Scientist: The target is an HTH rpiR-type domain-containing protein from Hyphomicrobiales: MKKPNDVRELKGMIAAAGLRLPEQQERVARVALARPDIVAFGTISSLANECVVSPSTVVRMANALGFETFKEFKSLFRQHLRSVAGEQHGTQKP

The starting design is a 63-residue minibinder: MSLEDFASKEALKRFRELGSGTPVEEAREWFEEKLKLAEEYGDEEAKDHFEFGLELIEFIENN

Folding the sequences together gives this model.
């Protein structure tokens, strides 16, 4: 499965009828979309605790979405926070 | 809890405090201090979290 390139694509994959995640994995994915900072600053353990699932569930969710590792999954959310920080907190030119 | 888990938890907490109105300068000094310690001990996993925090602060300050 081809991994998404940004959070917008990830949202589309989850919404698409063709991608079905087990309930616990979908819960992790939806929590991640709702609170990107938890993922961007997170670990497998911290996200598992937040979602009340096992660490292996978090890893399986990332694999199901096309990521080889949780670190790859996390980097997508870090990219998102970088873009949001530059846009939302951006000031006018000098 | 692993050192990465600790750094992850503390970095998130500090970043959220920034969004709650903590002065940007105070947050930057905190992340810089932690990054320096992580570099001194060669803790690449902790360093990763603190570098990301500083990167976000830089985007906030510059646009």
């Amino acid at each position: 499965m081809k991994k998404p390139n940004d959070v917008r694509e990830l949202k589309g994959m989850i919404a698409a009828a063709g991608l079905r995640l087990p309930e616990q994995q979908e819960r992790v994915a939806r929590v991640a979309l709702a609170r990107p900072d938890i993922v961007a600053f997170g670990t497998i353990s911290s996200l598992a605790n937040e979602c009340v699932v096992s660490p292996s569930t978090v890893v399986r969710m990332a694999n199901a979405l096309g990521f080889e590792t949780f670190k790859e999954f996390k980097s997508l959310f870090r990219q998102h926070l970088r873009s949001v920080a530059g846009e939302q907190h951006g000031t006018q030119k000098p | 809890m692993s050192l990465e888990d600790f750094a992850s938890k503390e970095a998130l907490k500090r970043f959220r405090e920034l969004g709650s109105g903590t002065p940007v300068e105070e947050a930057r000094e905190w992340f810089e201090e932690k990054l320096k310690l992580a570099e001194e001990y060669g803790d690449e996993e902790a360093k990763d979290h603190f570098e990301f925090g500083l990167e976000l602060i830089e985007f906030i300050e510059n646009n």

Where do they meet?

Colleague: Binder helices 1 and 3 cover a mostly helical site. The target's Ile38, Ala40, Phe41, Leu81 and Ala85 offer nonpolar surface, bordered by its Asp37, Thr43, Arg78 and Arg82. The structures and outcomes we discuss are all computed, with no measurements behind them.

Scientist: In binder helix 3, His49 rests against target Phe41 and hydrogen-bonds to Arg78. Is His49Gln affinity-enhancing, affinity-reducing or neutral?

Colleague: Affinity-enhancing in the prediction, so it carries forward. Glutamine keeps both interactions and adds a hydrogen bond to the backbone of target Phe41, which probably anchors the helix better.

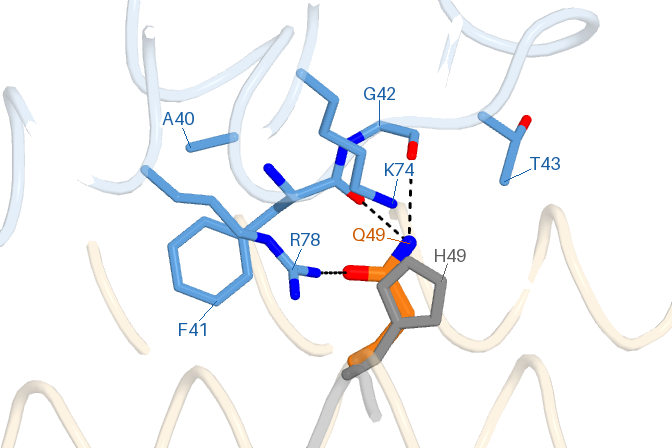
His49Gln is shown with the old side chain gray, the new one orange, and target residues, including Phe41 and Arg78, blue. These views use one predicted model apiece and draw its polar contacts as dashes; the text counts only contacts that most of the models share.

Scientist: On the same helix, Phe52 sits among target Ala40, Phe41, Arg78, Leu81 and Arg82. How does Phe52Val change binding?

Colleague: It severely erodes predicted binding, so phenylalanine stays. No reliable bound arrangement emerges; valine is presumably too short to fill the space.

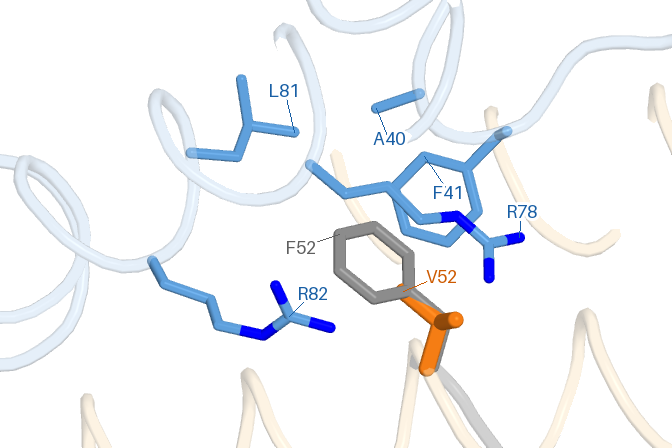
Phe52Val is overlaid on the earlier design's pose, among target Phe41, Arg78, Leu81 and Arg82.

Scientist: Phe15, in binder helix 1, touches target Phe41. How does Phe15Ser compare with the best design so far?

Colleague: It probably underperforms, and is dropped. Its placement on the target is uncertain, but a small polar serine would likely leave Phe41 less covered.

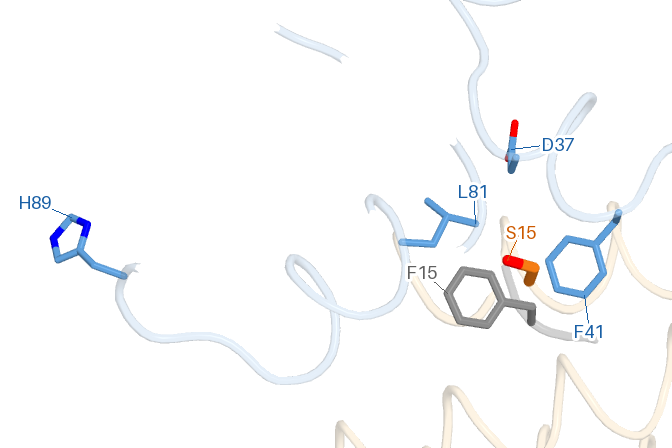
Phe15Ser appears beside target Asp37, Phe41, Leu81 and His89.

Scientist: Phe6Lys/Phe15Tyr/Asn63Tyr changes that same ring, along with Phe6, which has no stable target contact, and terminal Asn63, which grazes target Gly86. Stronger or weaker?

Colleague: Stronger, as modelled, and all three mutations are kept. Tyr15 lies against target Asp37, Phe41, Leu81 and His89, hydrogen-bonding to the last. Tyr63 meets target Gly86 and Glu87, while Lys6 finds no steady partner. Broader aromatic coverage may explain the gain, though no single mutation can claim it.

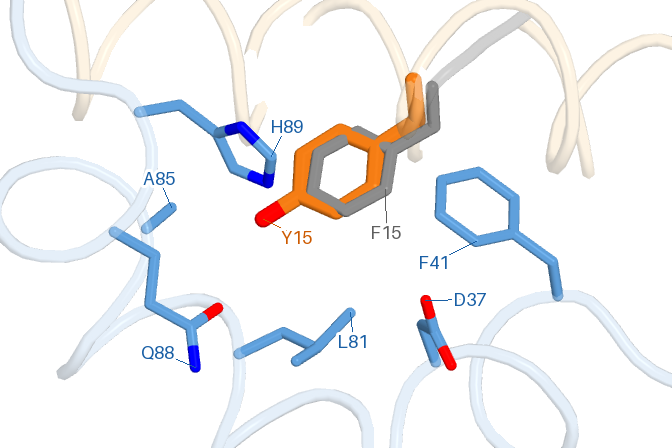
Phe15Tyr is drawn with target Asp37, Phe41, Leu81 and His89.

Scientist: In binder helix 1, Glu4 touches target Thr43, and Leu12 touches Asp37, Ile38 and Phe41. Is Glu4Asp/Leu12His/Phe52Leu, which also replaces the central ring, enhancing, neutral or detrimental?

Colleague: Highly detrimental, by prediction, and it is discarded. Asp4 hardly reaches Thr43, His12 adds a hydrogen bond to Asp37, and Leu52 and Tyr15 both lose target Leu81. Binder Arg16 and Asp48 lose their salt bridges, although Asp48 gains a backbone hydrogen bond to target Arg78 and Phe59 reaches target Ala85. The losses apparently outweigh the gains.

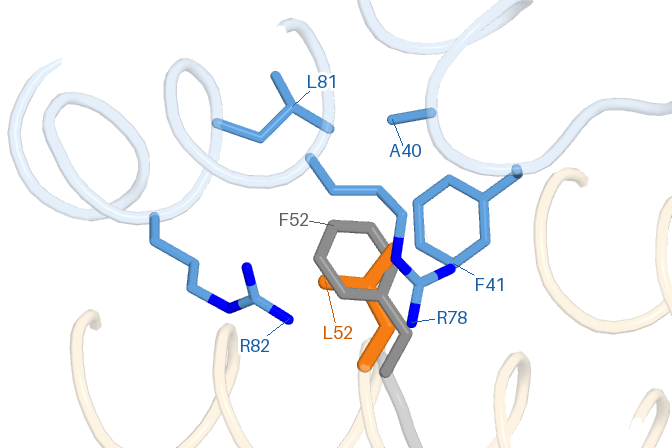
Phe52Leu is shown among target Ala40, Phe41, Arg78, Leu81 and Arg82.

Scientist: Does Glu4Asn/Tyr15Ser/Glu55Gln sacrifice binding strength? Binder Glu4 meets target Thr43, Tyr15 covers the Phe41 patch, and Glu55 in helix 3 forms a salt bridge with target Arg82.

Colleague: Yes, much of the predicted strength goes, so we leave it. The candidate has no dependable docked structure. Removing a ring and a charge together could weaken the grip of both helices.

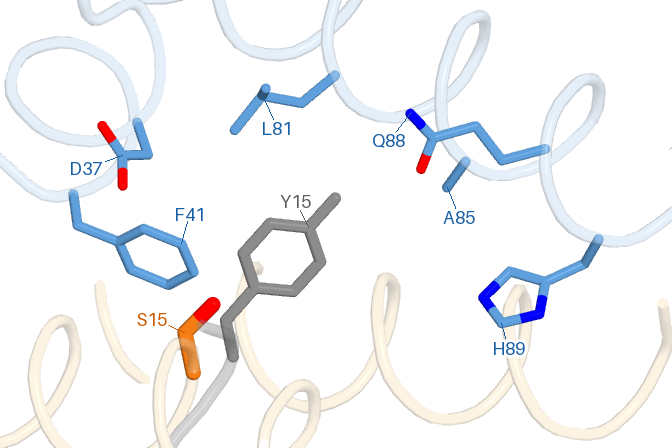
Tyr15Ser appears with target Asp37, Phe41, Leu81 and His89.

Scientist: Binder Ala11 and Tyr15 both contact target Phe41, while Val24 in helix 2 brushes target Thr91. How would you classify Ala11Ser/Tyr15Gln/Val24Tyr?

Colleague: As strongly affinity-reducing in the calculation; none of it is retained. Its contacts cannot be assigned with confidence, but making two neighbours of Phe41 more polar plausibly spoils that ring's burial.

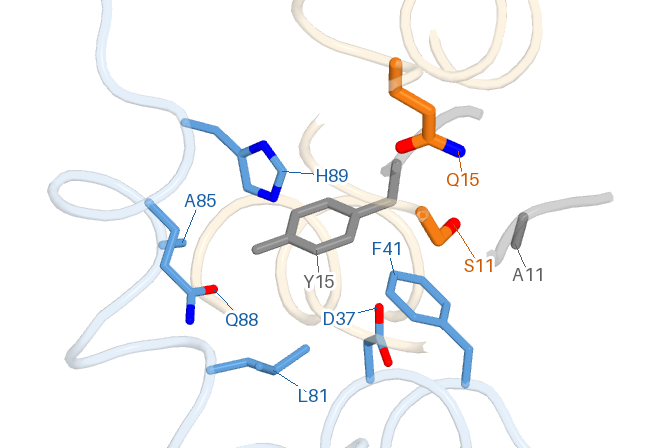
Tyr15Gln and Ala11Ser are overlaid on the earlier design's pose, near target Asp37, Phe41 and Leu81.

Scientist: What does Phe52Tyr/Ile60Leu/Tyr63Phe do to binding? Binder Phe52 fills the centre, Ile60 in helix 3 contacts target Ala85 and His89, and Tyr63 contacts target Gly86 and Glu87.

Colleague: It erodes computed binding and is set aside. Tyr52 hydrogen-bonds to the backbone of target Arg78 but loses Leu81 and Arg82. Leu60 keeps only Ala85, and Phe63 merely skims target Lys93. The new bond seems not to repay the lost packing.

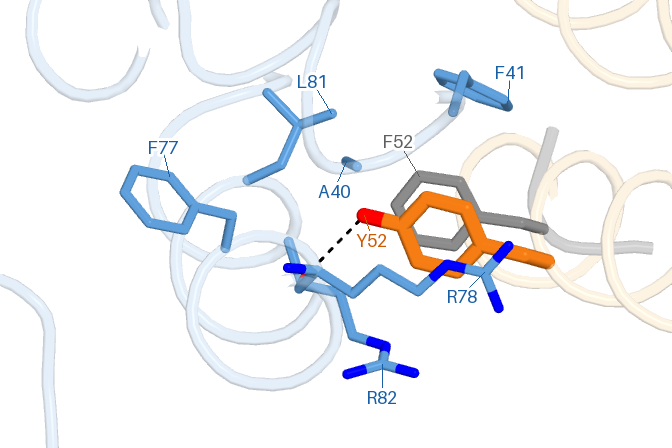
Phe52Tyr is drawn among target Phe41, Phe77, Arg78, Leu81 and Arg82.

Scientist: Binder Leu12, Gln49 and Phe52 surround target Phe41, and Tyr63 lies against target Gly86 and Glu87. How does Leu12Lys/Gln49Asn/Phe52Trp/Tyr63Lys measure up?

Colleague: It probably falls far below the best design so far, which stands. No convincing complex is predicted. Reshaping several neighbours of Phe41 while adding positive charge may be too disruptive, but the causes cannot be separated.

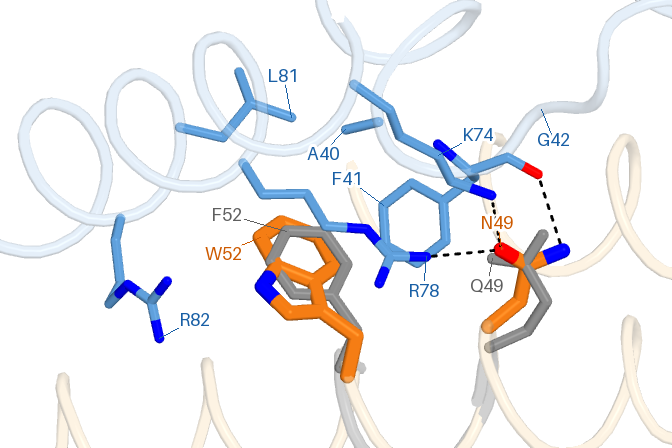
Phe52Trp and Gln49Asn appear beside target Phe41, Gly42, Arg78 and Leu81.

Scientist: Binder Tyr15 spans target Asp37, Phe41, Leu81 and His89. Would Tyr15Ile give a stronger or weaker binder?

Colleague: Weaker, in the prediction, so tyrosine remains. Isoleucine reaches only Phe41, and a new contact between binder Phe59 and target Ala85 does not compensate. This position appears to need a ring's reach as well as hydrophobicity.

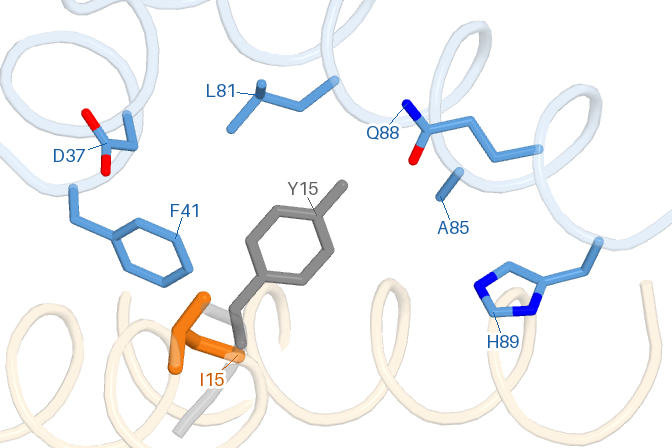
Tyr15Ile is shown with target Asp37, Phe41, Leu81 and His89.

Scientist: Phe59, late in binder helix 3, leans on target Arg82. What is the effect of Phe59Ile on affinity?

Colleague: Enhancing, as computed, and it joins the design. Isoleucine leans on the same arginine, so the contacts do not explain the improvement.

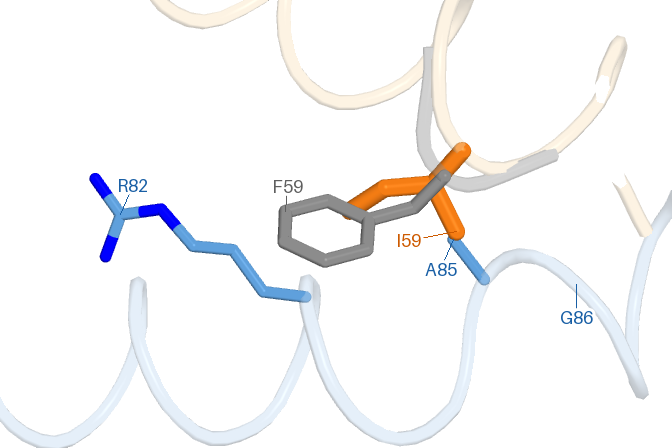
Phe59Ile is drawn beside target Arg82, Ala85 and Gly86.

Scientist: Ser8 in binder helix 1 hydrogen-bonds to the backbone of target Phe41. Does Ser8Ala sacrifice strength?

Colleague: No, predicted strength is about preserved, though without a gain serine stays. Alanine only brushes target Phe41, Gly42 and Thr43. Perhaps the bond is worth little, or alanine's preference for helices offsets its loss.

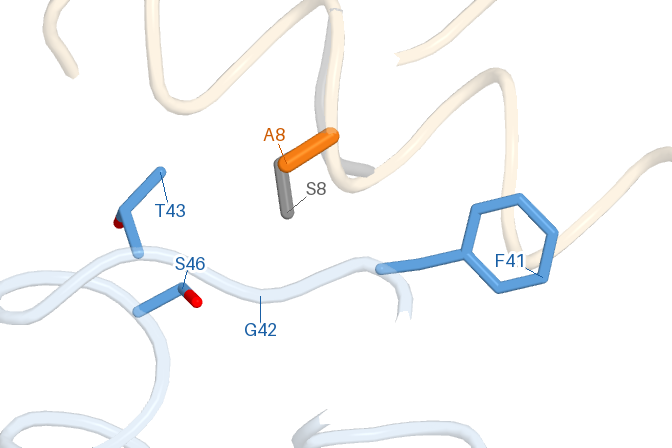
Ser8Ala appears near target Phe41, Gly42, Thr43 and Ser46.

Scientist: Asp48 in binder helix 3 makes a salt bridge with target Arg78. Would you call Asp48Thr affinity-enhancing, affinity-reducing or neutral?

Colleague: It is expected to reduce affinity, so aspartate is kept. Threonine scarcely contacts the arginine and carries no charge, which suggests that the ion pair matters.

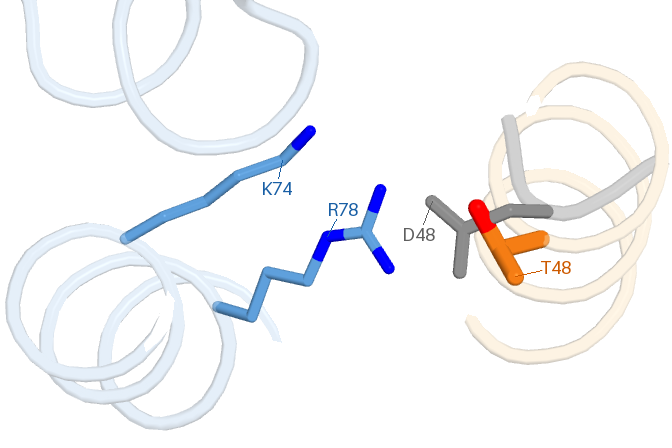
Asp48Thr is shown with target Lys74 and Arg78.

Scientist: Binder Asp5 hydrogen-bonds to target Thr43, Leu12 covers target Asp37, Ile38 and Phe41, and Ile59 meets target Arg82. Tyr63 now touches target Gly86, Glu87 and Gly90, with a backbone hydrogen bond to Lys93. How does Asp5Lys/Leu12Lys/Ile59Glu/Tyr63Gln change binding?

Colleague: It erodes modelled binding sharply and is rejected. Lys5 loses Thr43, Lys12 loses Ile38, and Gln63 makes only glancing contacts. Glu59 still meets Arg82, but binder Phe52 no longer does. These scattered losses probably add up, despite Tyr15 regaining target Asp37.

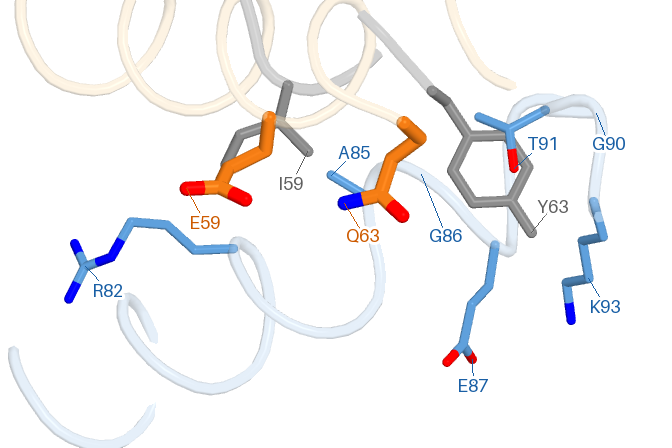
Tyr63Gln and Ile59Glu appear with target Arg82, Gly86, Glu87 and Lys93.

Scientist: Ser8Ala/Arg14Met/Glu17Lys/Tyr63Asn replaces the serine bonded to target Phe41, two helix 1 residues without lasting target contacts, and the tyrosine lying across target Gly86, Glu87 and Gly90. Stronger or weaker?

Colleague: Stronger, by prediction, and all four carry forward. The restored Asn63 touches Gly86 and hydrogen-bonds to its backbone. Ala8 grazes target Phe41 and Thr43, while Met14 and Lys17 have no steady partners. Binder Tyr15 gains target Asp37 and Ile59 gains target Ala85, although packing against target His89 is lost. The cause is unclear: Ser8Ala alone is neutral, so the other mutations or their combination presumably matter.

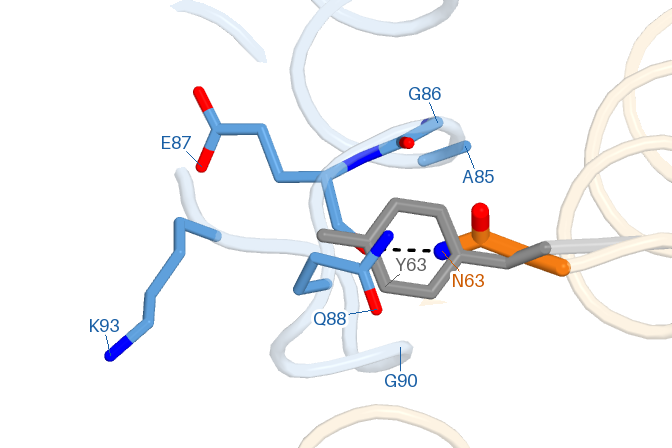
Tyr63Asn is drawn near target Gly86, Glu87, Gly90 and Lys93.

Scientist: Early in binder helix 1, Asp5 still hydrogen-bonds to target Thr43. Is Asp5Ala enhancing, neutral or detrimental?

Colleague: Detrimental to computed affinity, so aspartate stays. Alanine makes no persistent contact with the target. The hydrogen bond likely secures this edge of the interface, consistent with the earlier candidate carrying Asp5Lys.

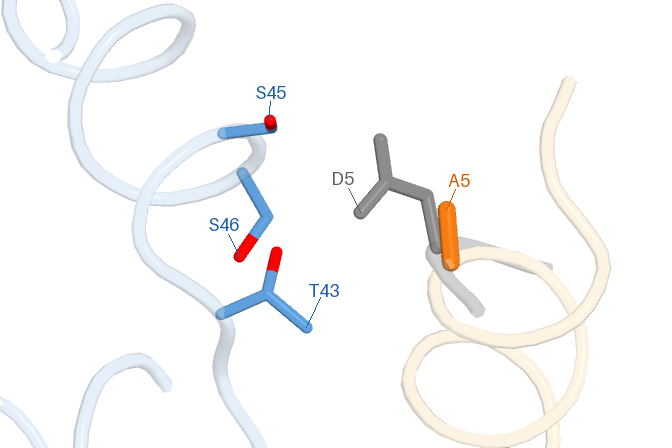
Asp5Ala is shown beside target Thr43, Ser45 and Ser46.

Scientist: Leu18 in binder helix 1 touches target Gln92, Gln49 bridges target Phe41 and Arg78, and Ile59 rests on target Arg82 and Ala85. How does Leu18Thr/Gln49Asn/Ile59Gln compare with the best design so far?

Colleague: It probably underperforms by a wide margin, and is not adopted. Asn49 and Gln59 keep the same partners, Thr18 hydrogen-bonds to target His89, and binder Ile60 loses Ala85. Those contacts hardly explain so large a drop; poorer nonpolar burial or less favorable bonds from the shorter asparagine might contribute.

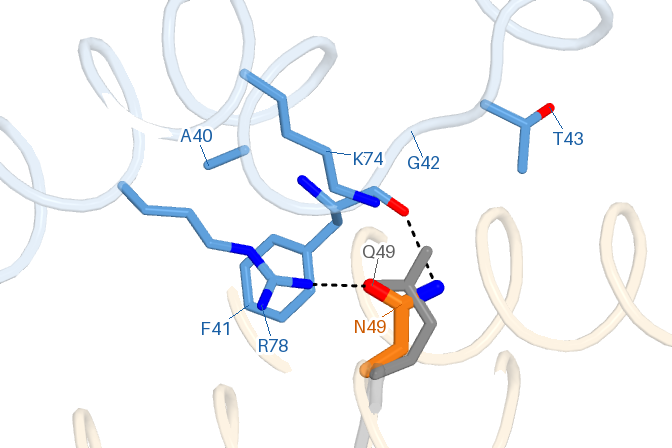
Gln49Asn appears with target Phe41, Gly42 and Arg78.

Scientist: Binder Phe52 still nestles among target Ala40, Phe41, Arg78, Leu81 and Arg82. Does Phe52Trp alone sacrifice strength?

Colleague: Yes, predicted strength falls, and phenylalanine is retained. Tryptophan touches all the same residues, so lost partners are not the explanation. Its larger ring may simply fit less comfortably.

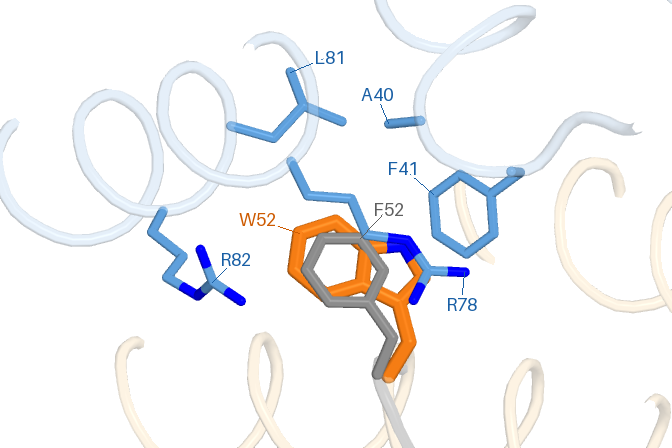
Phe52Trp is drawn among target Ala40, Phe41, Arg78, Leu81 and Arg82.

Scientist: Which design comes out best overall?

Colleague: The one carrying Phe6Lys/Ser8Ala/Arg14Met/Phe15Tyr/Glu17Lys/His49Gln/Phe59Ile, with position 63 back at asparagine. Its interface is confidently modelled, and it is predicted to do far better than the starting design: MSLEDKAAKEALKMYRKLGSGTPVEEAREWFEEKLKLAEEYGDEEAKDQFEFGLELIEIIENN

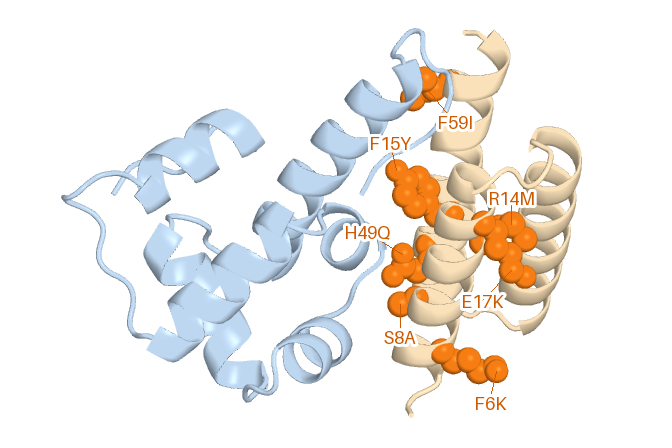
The whole final complex shows the target in pale blue and the binder in pale orange, with side chains that differ from the start as orange spheres.

Scientist: So what does this target want from a binder?

Colleague: The predictions favor close nonpolar packing around target Phe41 and Leu81. Binder position 52 does best with phenylalanine: valine and tryptophan each lose alone, and leucine and tyrosine lose in combinations. Position 15 prefers an aromatic ring, tyrosine in the best design, over serine or isoleucine. Binder Ala11, Leu12, Leu56 and Ile60 complete the nonpolar face, though their separate contributions are untested. Isoleucine beats phenylalanine at 59.

Around that core, the predictions favor matched polar partners: binder Gln49 for the target's Phe41 backbone and Arg78, Asp48 for target Arg78, and Asp5 for target Thr43. The best design also keeps salt bridges from Arg16 to target Asp37 and from Glu55 to target Arg82, whereas the hydrogen bond from Ser8 appears dispensable. The predictions argue against resizing the ring at 52, removing the one at 15, or giving up the aspartates at 5 and 48. Polar or charged residues at 12 and 59 also look unfavorable, though that evidence comes only from combined mutations.